Q: The target is a DUF6894 domain-containing protein from Sphingomonadales.

Target sequence: MTRYYFHLYNDEITHDEEGMELADLDAAREWGRREVQYQAAESVKAHGHLILSHRLVICDAGGEVATITFGDVVRVG

Starting binder sequence: MSIFDEAFEEMEKLPKLKEVAKELKKKAKEEGLKDIEDLKGLSEEEQIKKFLEFGEEKLERVKNKLSDKAKKDFNTLKINMFFYLRKKLFRLNQ

In silico complex, binder last:
């Protein structure tokens, strides 16, 4: 179990000060991907835009360990 | 303390959202969002699930009663509140 922090970079910057205990980085990425799906959908619904460089940054005690961009969770046909 | 009250308290800690959170909380209570307040008999997990499912629509009905300044920040407040609630829901299910 490791504590991971999920910082959201969209039209604002929302820092995660509490964090969450997850089994490993793969679990953190799985949760983070689902959250980015929600955030990307809300961006379209609330603002009529999808900025593919908006992102969720995952950190542990040592710093940044992953980044999931809004572009990573969408396909444009 | 209800999940409704907790969510607004967390948003009030964010300087950019403090005033819109206070105004929306006040207006939501005045307009009788009892369905959200009636969640107090449920577990925290169920309260959050209900808020995530139905809270957006109920808050949208109050949006037009906000000041023009608060209306501009409504979507940002909603997004941050739901981000907080989804993290809390995950922690409760561990």
């Amino acid at each position: 179990m490791t504590r991971y922090y999920f910082h959201l970079y969209n039209d604002e910057i929302t820092h995660d000060e509490e964090g969450m205990e997850l089994a490993d980085l793969d679990a953190a990425r799985e949760w983070g991907r689902r959250e980015v799906q929600y955030q990307a959908a809300e961006s379209v619904k609330a603002h009529g835009h999808l900025i593919l460089s908006h992102r969720l940054v995952i950190c542990d005690a040592g710093g940044e360990v992953a980044t999931i961009t809004f572009g990573d969770v969408v396909r444009v046909g | 303390m209800s999940i409704f009250d907790e969510a607004f308290e967390e948003m009030e800690k964010l300087p950019k959202l403090k005033e819109v959170a206070k105004e929306l909380k006040k207006k939501a209570k005045e307009e009788g969002l009892k369905d959200i307040e009636d969640l107090k008999g449920l577990s925290e997990e169920e309260q959050i699930k209900k808020f995530l499912e139905f809270g957006e629509e109920k808050l949208e009905r109050v949006k037009n009663k906000l000041s023009d300044k608060a209306k501009k920040d409504f979507n940002t407040l909603k997004i941050n509140m739901f981000f907080y609630l989804r993290k809390k829901l995950f922690r409760l299910n561990q």

All structures and binding changes here come from computational prediction, not measurement.

Binder Phe90 rests against target Met20, Leu22 and Trp31. Can Phe90Ile be regarded as beneficial?

A: No, it is predicted to be detrimental. Ile90 keeps Met20 and Trp31 but loses Leu22, probably because a short, branched side chain cannot span the patch as a ring does.

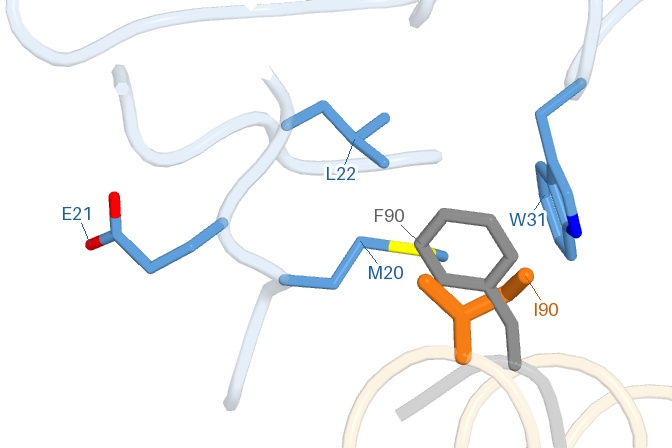
Phe90Ile beside target Met20, Leu22 and Trp31, with the old side chain gray, the new one orange and target residues blue. The close-ups each come from a single predicted structure, whose polar contacts are dashed; the text counts only contacts that most of the models share.

Q: Binder Asn75 touches target Ala46 and His47, Lys78 pairs with Glu42, and Asn80 hydrogen-bonds to Thr14. How does Asn75Leu/Lys78Arg/Asn80Lys change binding?

A: Predicted binding stays about the same. Leu75 keeps its neighbors but loses a hydrogen bond, and Arg78 preserves the salt bridge. Lys80 pairs with target Glu12 while binder Lys16 lets go of it, so gains and losses may cancel.

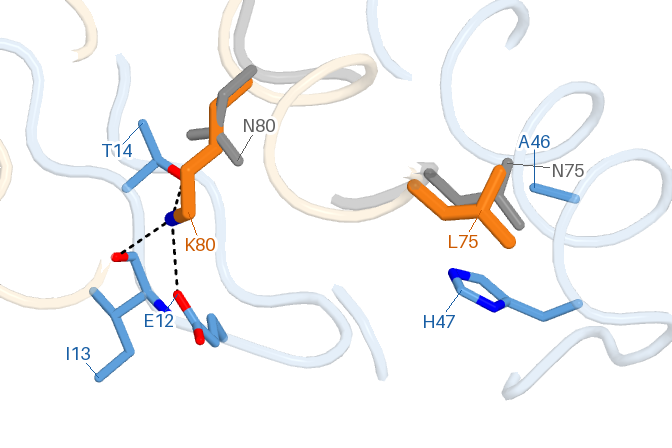
Asn80Lys and Asn75Leu with target Glu12, Thr14, Ala46 and His47.

Q: Binder Glu56 pairs with target Lys45 near Glu42, Asn80 bonds to Thr14, and Gln94 to the Glu21 backbone. Does Glu56Gln/Asn80Asp/Gln94Arg gain or lose affinity?

A: It loses predicted affinity, and the binder shifts. Gln56 bonds to target Tyr38 and Arg94 pairs with Glu30, but Asp80 has no stable partner. Its negative charge may suit this acidic surface poorly.

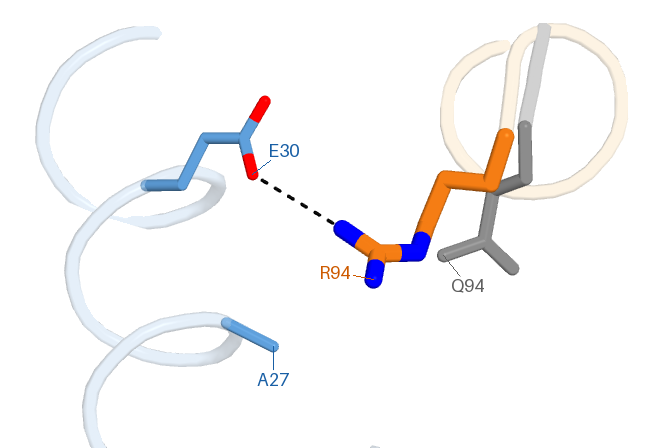
Gln94Arg near target Ala27 and Glu30, with the old binder laid onto the new pose.

Q: Binder Leu14 has no lasting target contact, Lys87 pairs with target Asp16 and lies against Met20 and Trp31, and Phe90 covers its patch. Is Leu14Lys/Lys87Arg/Phe90His beneficial?

A: Yes, it is predicted to be, and this mutant becomes the template. Lys14 grazes target Thr14, Arg87 keeps lysine's partners, and His90 retains the packing while adding a hydrogen bond to the Glu21 backbone. That bond may help, but no replacement can take the credit alone.

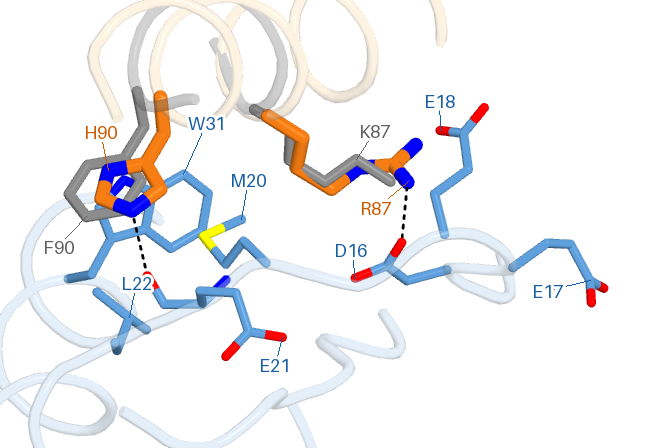
Lys87Arg and Phe90His with target Asp16, Met20, Glu21, Leu22 and Trp31.

Q: Binder Lys14 grazes target Thr14, and Arg87 holds Asp16. What does Lys14Glu/Arg87Phe do to binding?

A: It sharply erodes predicted binding, leaving no reliable pose from which to read contacts. Removing a salt bridge while adding negative charge plausibly works against an acidic target.

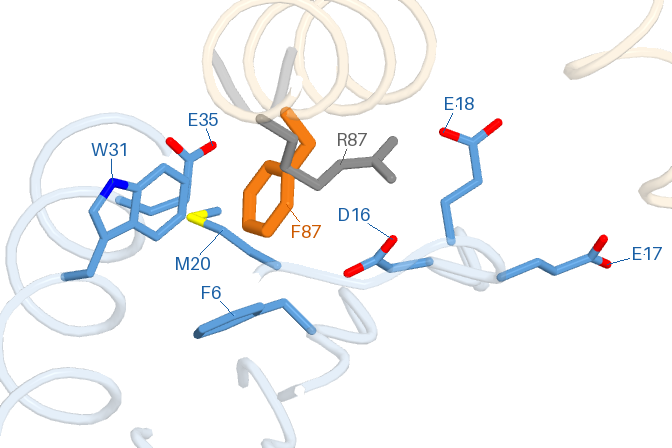
Arg87Phe with target Asp16, Met20 and Trp31.

Q: Ile79, in the binder's fifth helix, leans on target Glu42. Does Ile79Pro gain or lose affinity?

A: It gains predicted affinity and becomes the template. Pro79 still meets Glu42, and its backbone hydrogen-bonds to target Gln39. Proline usually strains a helix, but here it may adjust the backbone favorably.

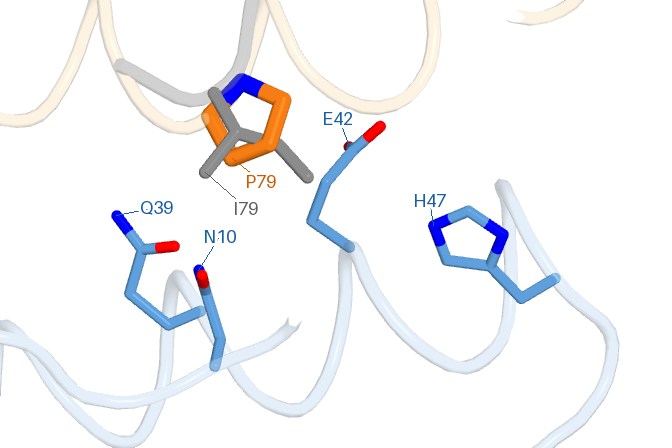
Ile79Pro with target Gln39 and Glu42.

Q: Binder Thr76 touches target Glu12, Arg86 pairs with Glu35 and lies against Tyr38, and Arg87 pairs with Asp16. Can Thr76Asn/Arg86Pro/Arg87Ser be considered beneficial?

A: No, it is predicted to be strongly detrimental, with no dependable pose. Both arginine salt bridges become impossible, and another proline may disrupt the binding helix.

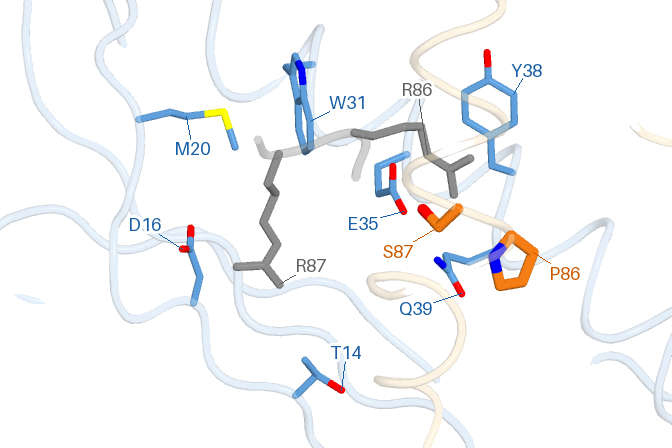
Arg87Ser and Arg86Pro with target Asp16, Glu35 and Tyr38, the mutant laid onto the earlier design's pose.

Q: Binder Lys16 rests on target Glu12, while Phe54 makes no consistent target contact. How does Lys16Tyr/Phe54His change binding?

A: It leaves predicted binding essentially as is. Tyr16 also rests on Glu12 and His54 engages nothing on the target, so position 16 seems not to need a charge.

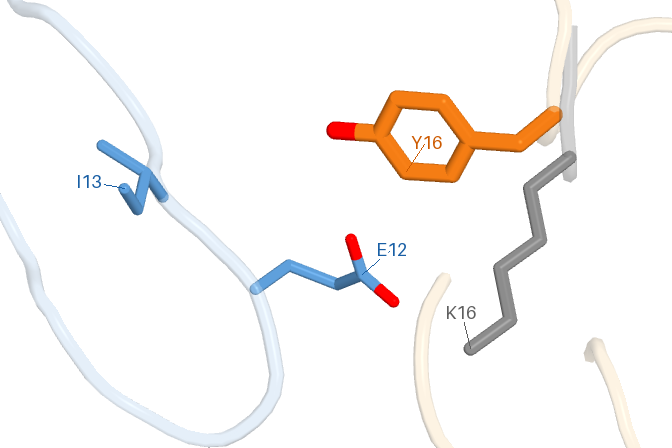
Lys16Tyr beside target Glu12 and Ile13.

Q: Binder Arg86 engages target Glu35 and Tyr38, and His90 meets Met20, Glu21 and Leu22. Does Arg86Leu/His90Phe gain or lose affinity?

A: It loses much of its predicted affinity, and the pose is uncertain. Phenylalanine at 90 was accommodated in the starting design, so suspicion falls mainly on Leu86, which cannot pair with Glu35.

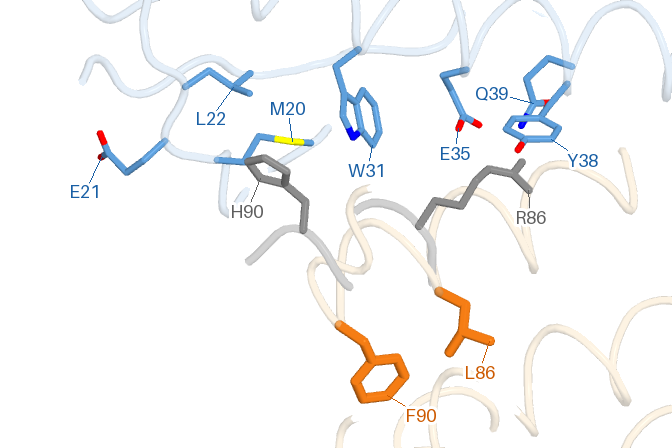
His90Phe and Arg86Leu with target Met20, Glu21, Glu35 and Tyr38, the mutant laid onto the earlier design's pose.

Q: Binder Lys16 touches target Glu12, whereas Lys65 and Leu89 have no regular target partners. Is Lys16Tyr/Lys65Phe/Leu89Ile beneficial?

A: No, it is predicted to be inconsequential. Tyr16 again meets Glu12, and the other two stay uninvolved, which probably explains the tolerance.

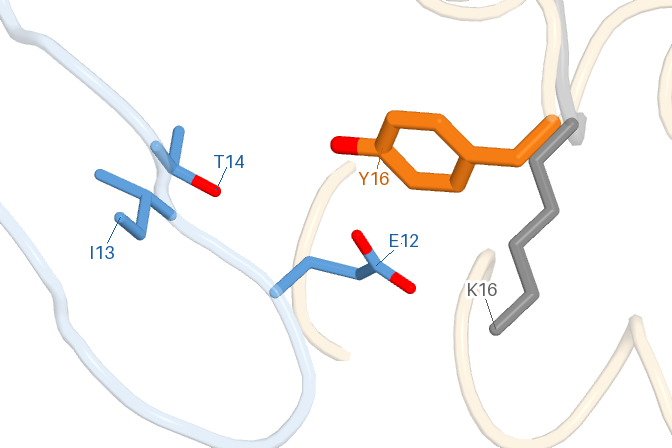
Lys16Tyr near target Glu12, Ile13 and Thr14.

Q: Binder Lys78 pairs with target Glu42, close to Lys45. How does replacing it along with those uninvolved residues, in Lys65Phe/Lys78Met/Leu89Ile, affect binding?

A: It erodes predicted binding. Met78 finds no stable contact, Pro79 leaves Glu42, and His90 loses its hydrogen bond. The other two replacements appeared in the preceding neutral mutant, so the lost salt bridge is the likely cause.

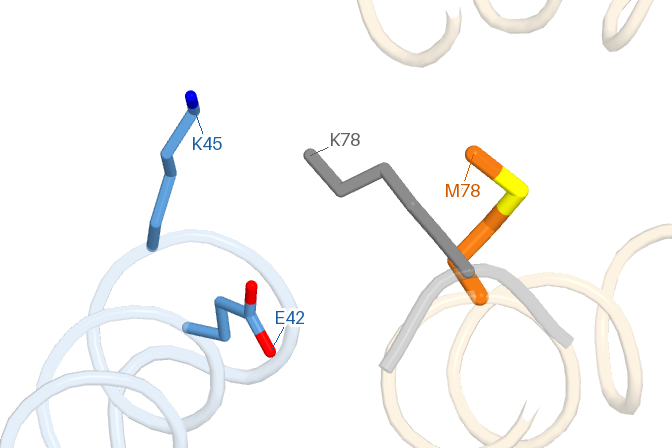
Lys78Met with target Glu42 and Lys45.

Q: Binder Glu56 pairs with target Lys45 but sits near the like-charged Glu42, and Asn75 touches Ala46 and His47. Does Glu56Gln/Asn75Lys gain or lose affinity?

A: It gains predicted affinity and becomes the template. Gln56 gives up both the attraction and the repulsion, while Lys75 keeps the same neighbors. No new contact explains the gain, though a more positive binder may suit this target.

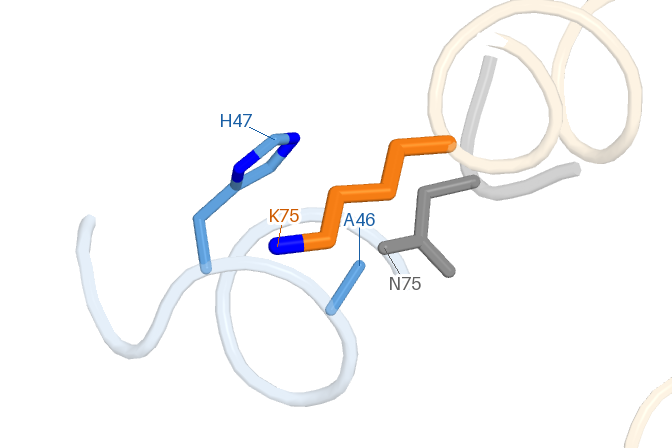
Asn75Lys beside target Ala46 and His47.

Q: Binder Lys14 skims target Thr14, and Lys75 lies against Ala46 and His47. Can reverting both, with Lys14Leu/Lys75Asn, be regarded as beneficial?

A: No, it is predicted to be detrimental. Leu14 loses the faint contact and Asn75 keeps the packing. So little changes locally that the lost positive charge may be responsible.

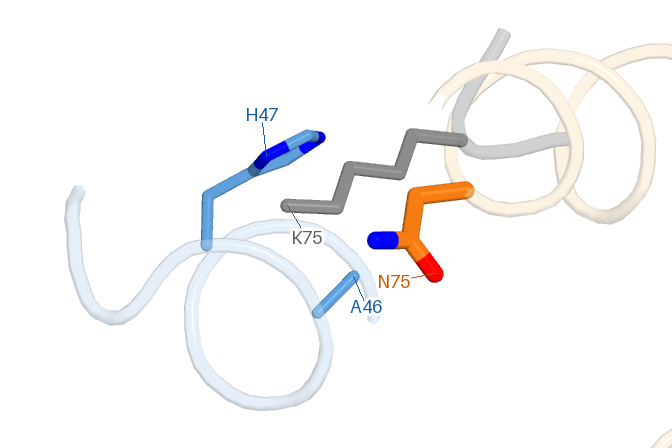
Lys75Asn beside target Ala46 and His47.

Q: Binder Lys14 has only that light touch, and Asp73 has no steady target partner. What does Lys14Asn/Asp73Ser do to binding?

A: Predicted binding hardly changes. Asn14 brushes target Glu12, and Ser73 stays uninvolved. Lys14 seems dispensable here, perhaps because removing an acid keeps the net charge unchanged.

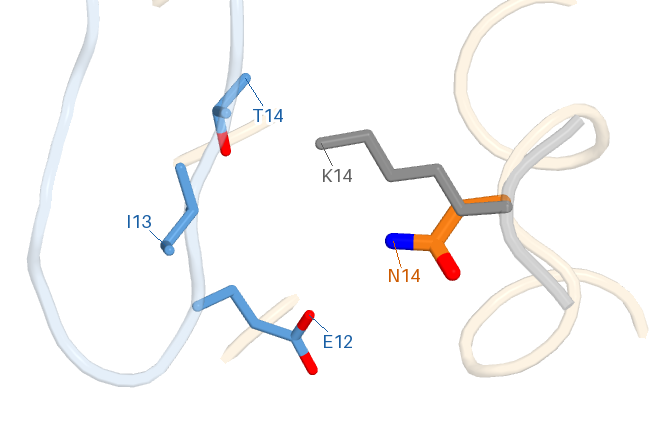
Lys14Asn near target Glu12, Ile13 and Thr14.

Q: Binder Arg91 forms a salt bridge with target Glu18. Does Arg91Tyr gain or lose affinity?

A: Predicted affinity falls steeply. Tyr91 only skims target Met20 and Glu21, and the binder shifts, bringing its Leu52 against target Tyr38. As this is a lone replacement, the arginine's charge pair probably anchors that end of the helix.

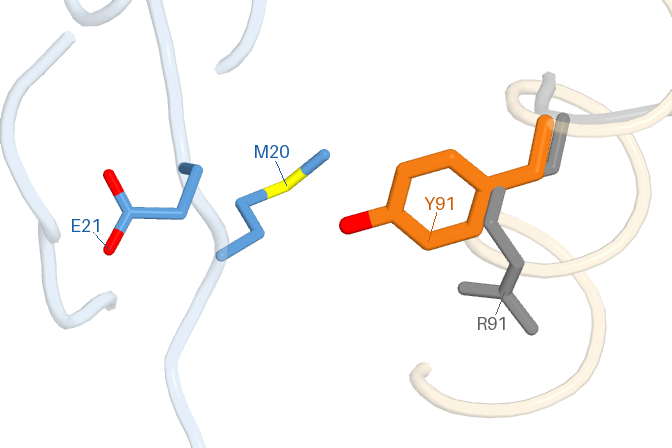
Arg91Tyr near target Met20 and Glu21, with the old binder laid onto the new pose.

Q: Binder Glu57 has no lasting target contact, Asn80 bonds to target Glu12 and Thr14, and Arg86 engages Glu35 and Tyr38. Is Glu57Lys/Asn80Lys/Arg86Lys beneficial?

A: No, it is predicted to be detrimental. Lys57 stays uninvolved, Lys80 pairs with Glu12, and Lys86 still pairs with Glu35. The contacts do not explain the loss. Lys80 appeared in an earlier neutral mutant, so arginine's broader charged group may matter at 86.

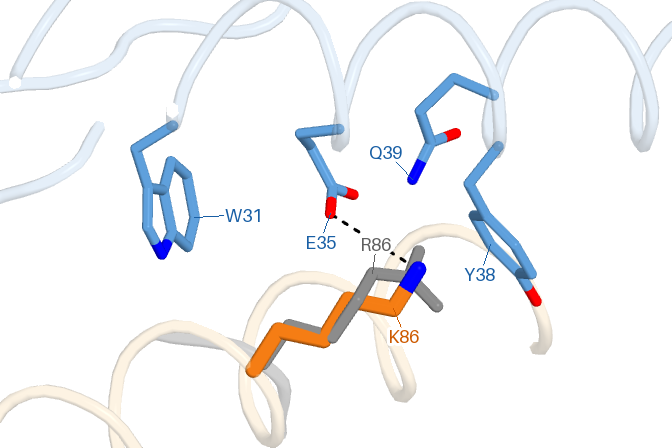
Arg86Lys with target Trp31, Glu35 and Tyr38.

Q: Which design is best overall?

A: The template carrying Leu14Lys/Glu56Gln/Asn75Lys/Ile79Pro/Lys87Arg/Phe90His. It is predicted to bind far better than the starting design, with a confidently modelled interface.

Final sequence: MSIFDEAFEEMEKKPKLKEVAKELKKKAKEEGLKDIEDLKGLSEEEQIKKFLEFGQEKLERVKNKLSDKAKKDFKTLKPNMFFYLRRKLHRLNQ

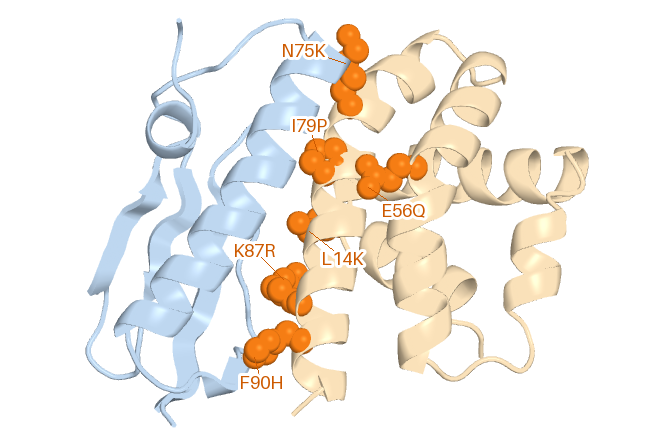
The final complex, with the target pale blue, the binder pale orange and side chains that differ from the start as orange spheres.

Q: What does this target want from a binder?

A: The predictions favor a helix with a hydrophobic center and positive side chains around it. Binder Phe83, never varied, sits among target Phe6, Leu8, Trp31 and Leu56. Lys78, Arg86, Arg87 and Arg91 pair with target Glu42, Glu35, Asp16 and Glu18, respectively.

They also favor proline at binder position 79 and, less certainly, histidine at 90 for packing plus a hydrogen bond, a hydrogen-bond donor at 80, lysine at 75 and neutral glutamine at 56.

They argue against uncharged residues at the four salt-bridge positions, isoleucine at 90 and probably new acids facing the target. Extra positive charge alone does not ensure better predicted binding.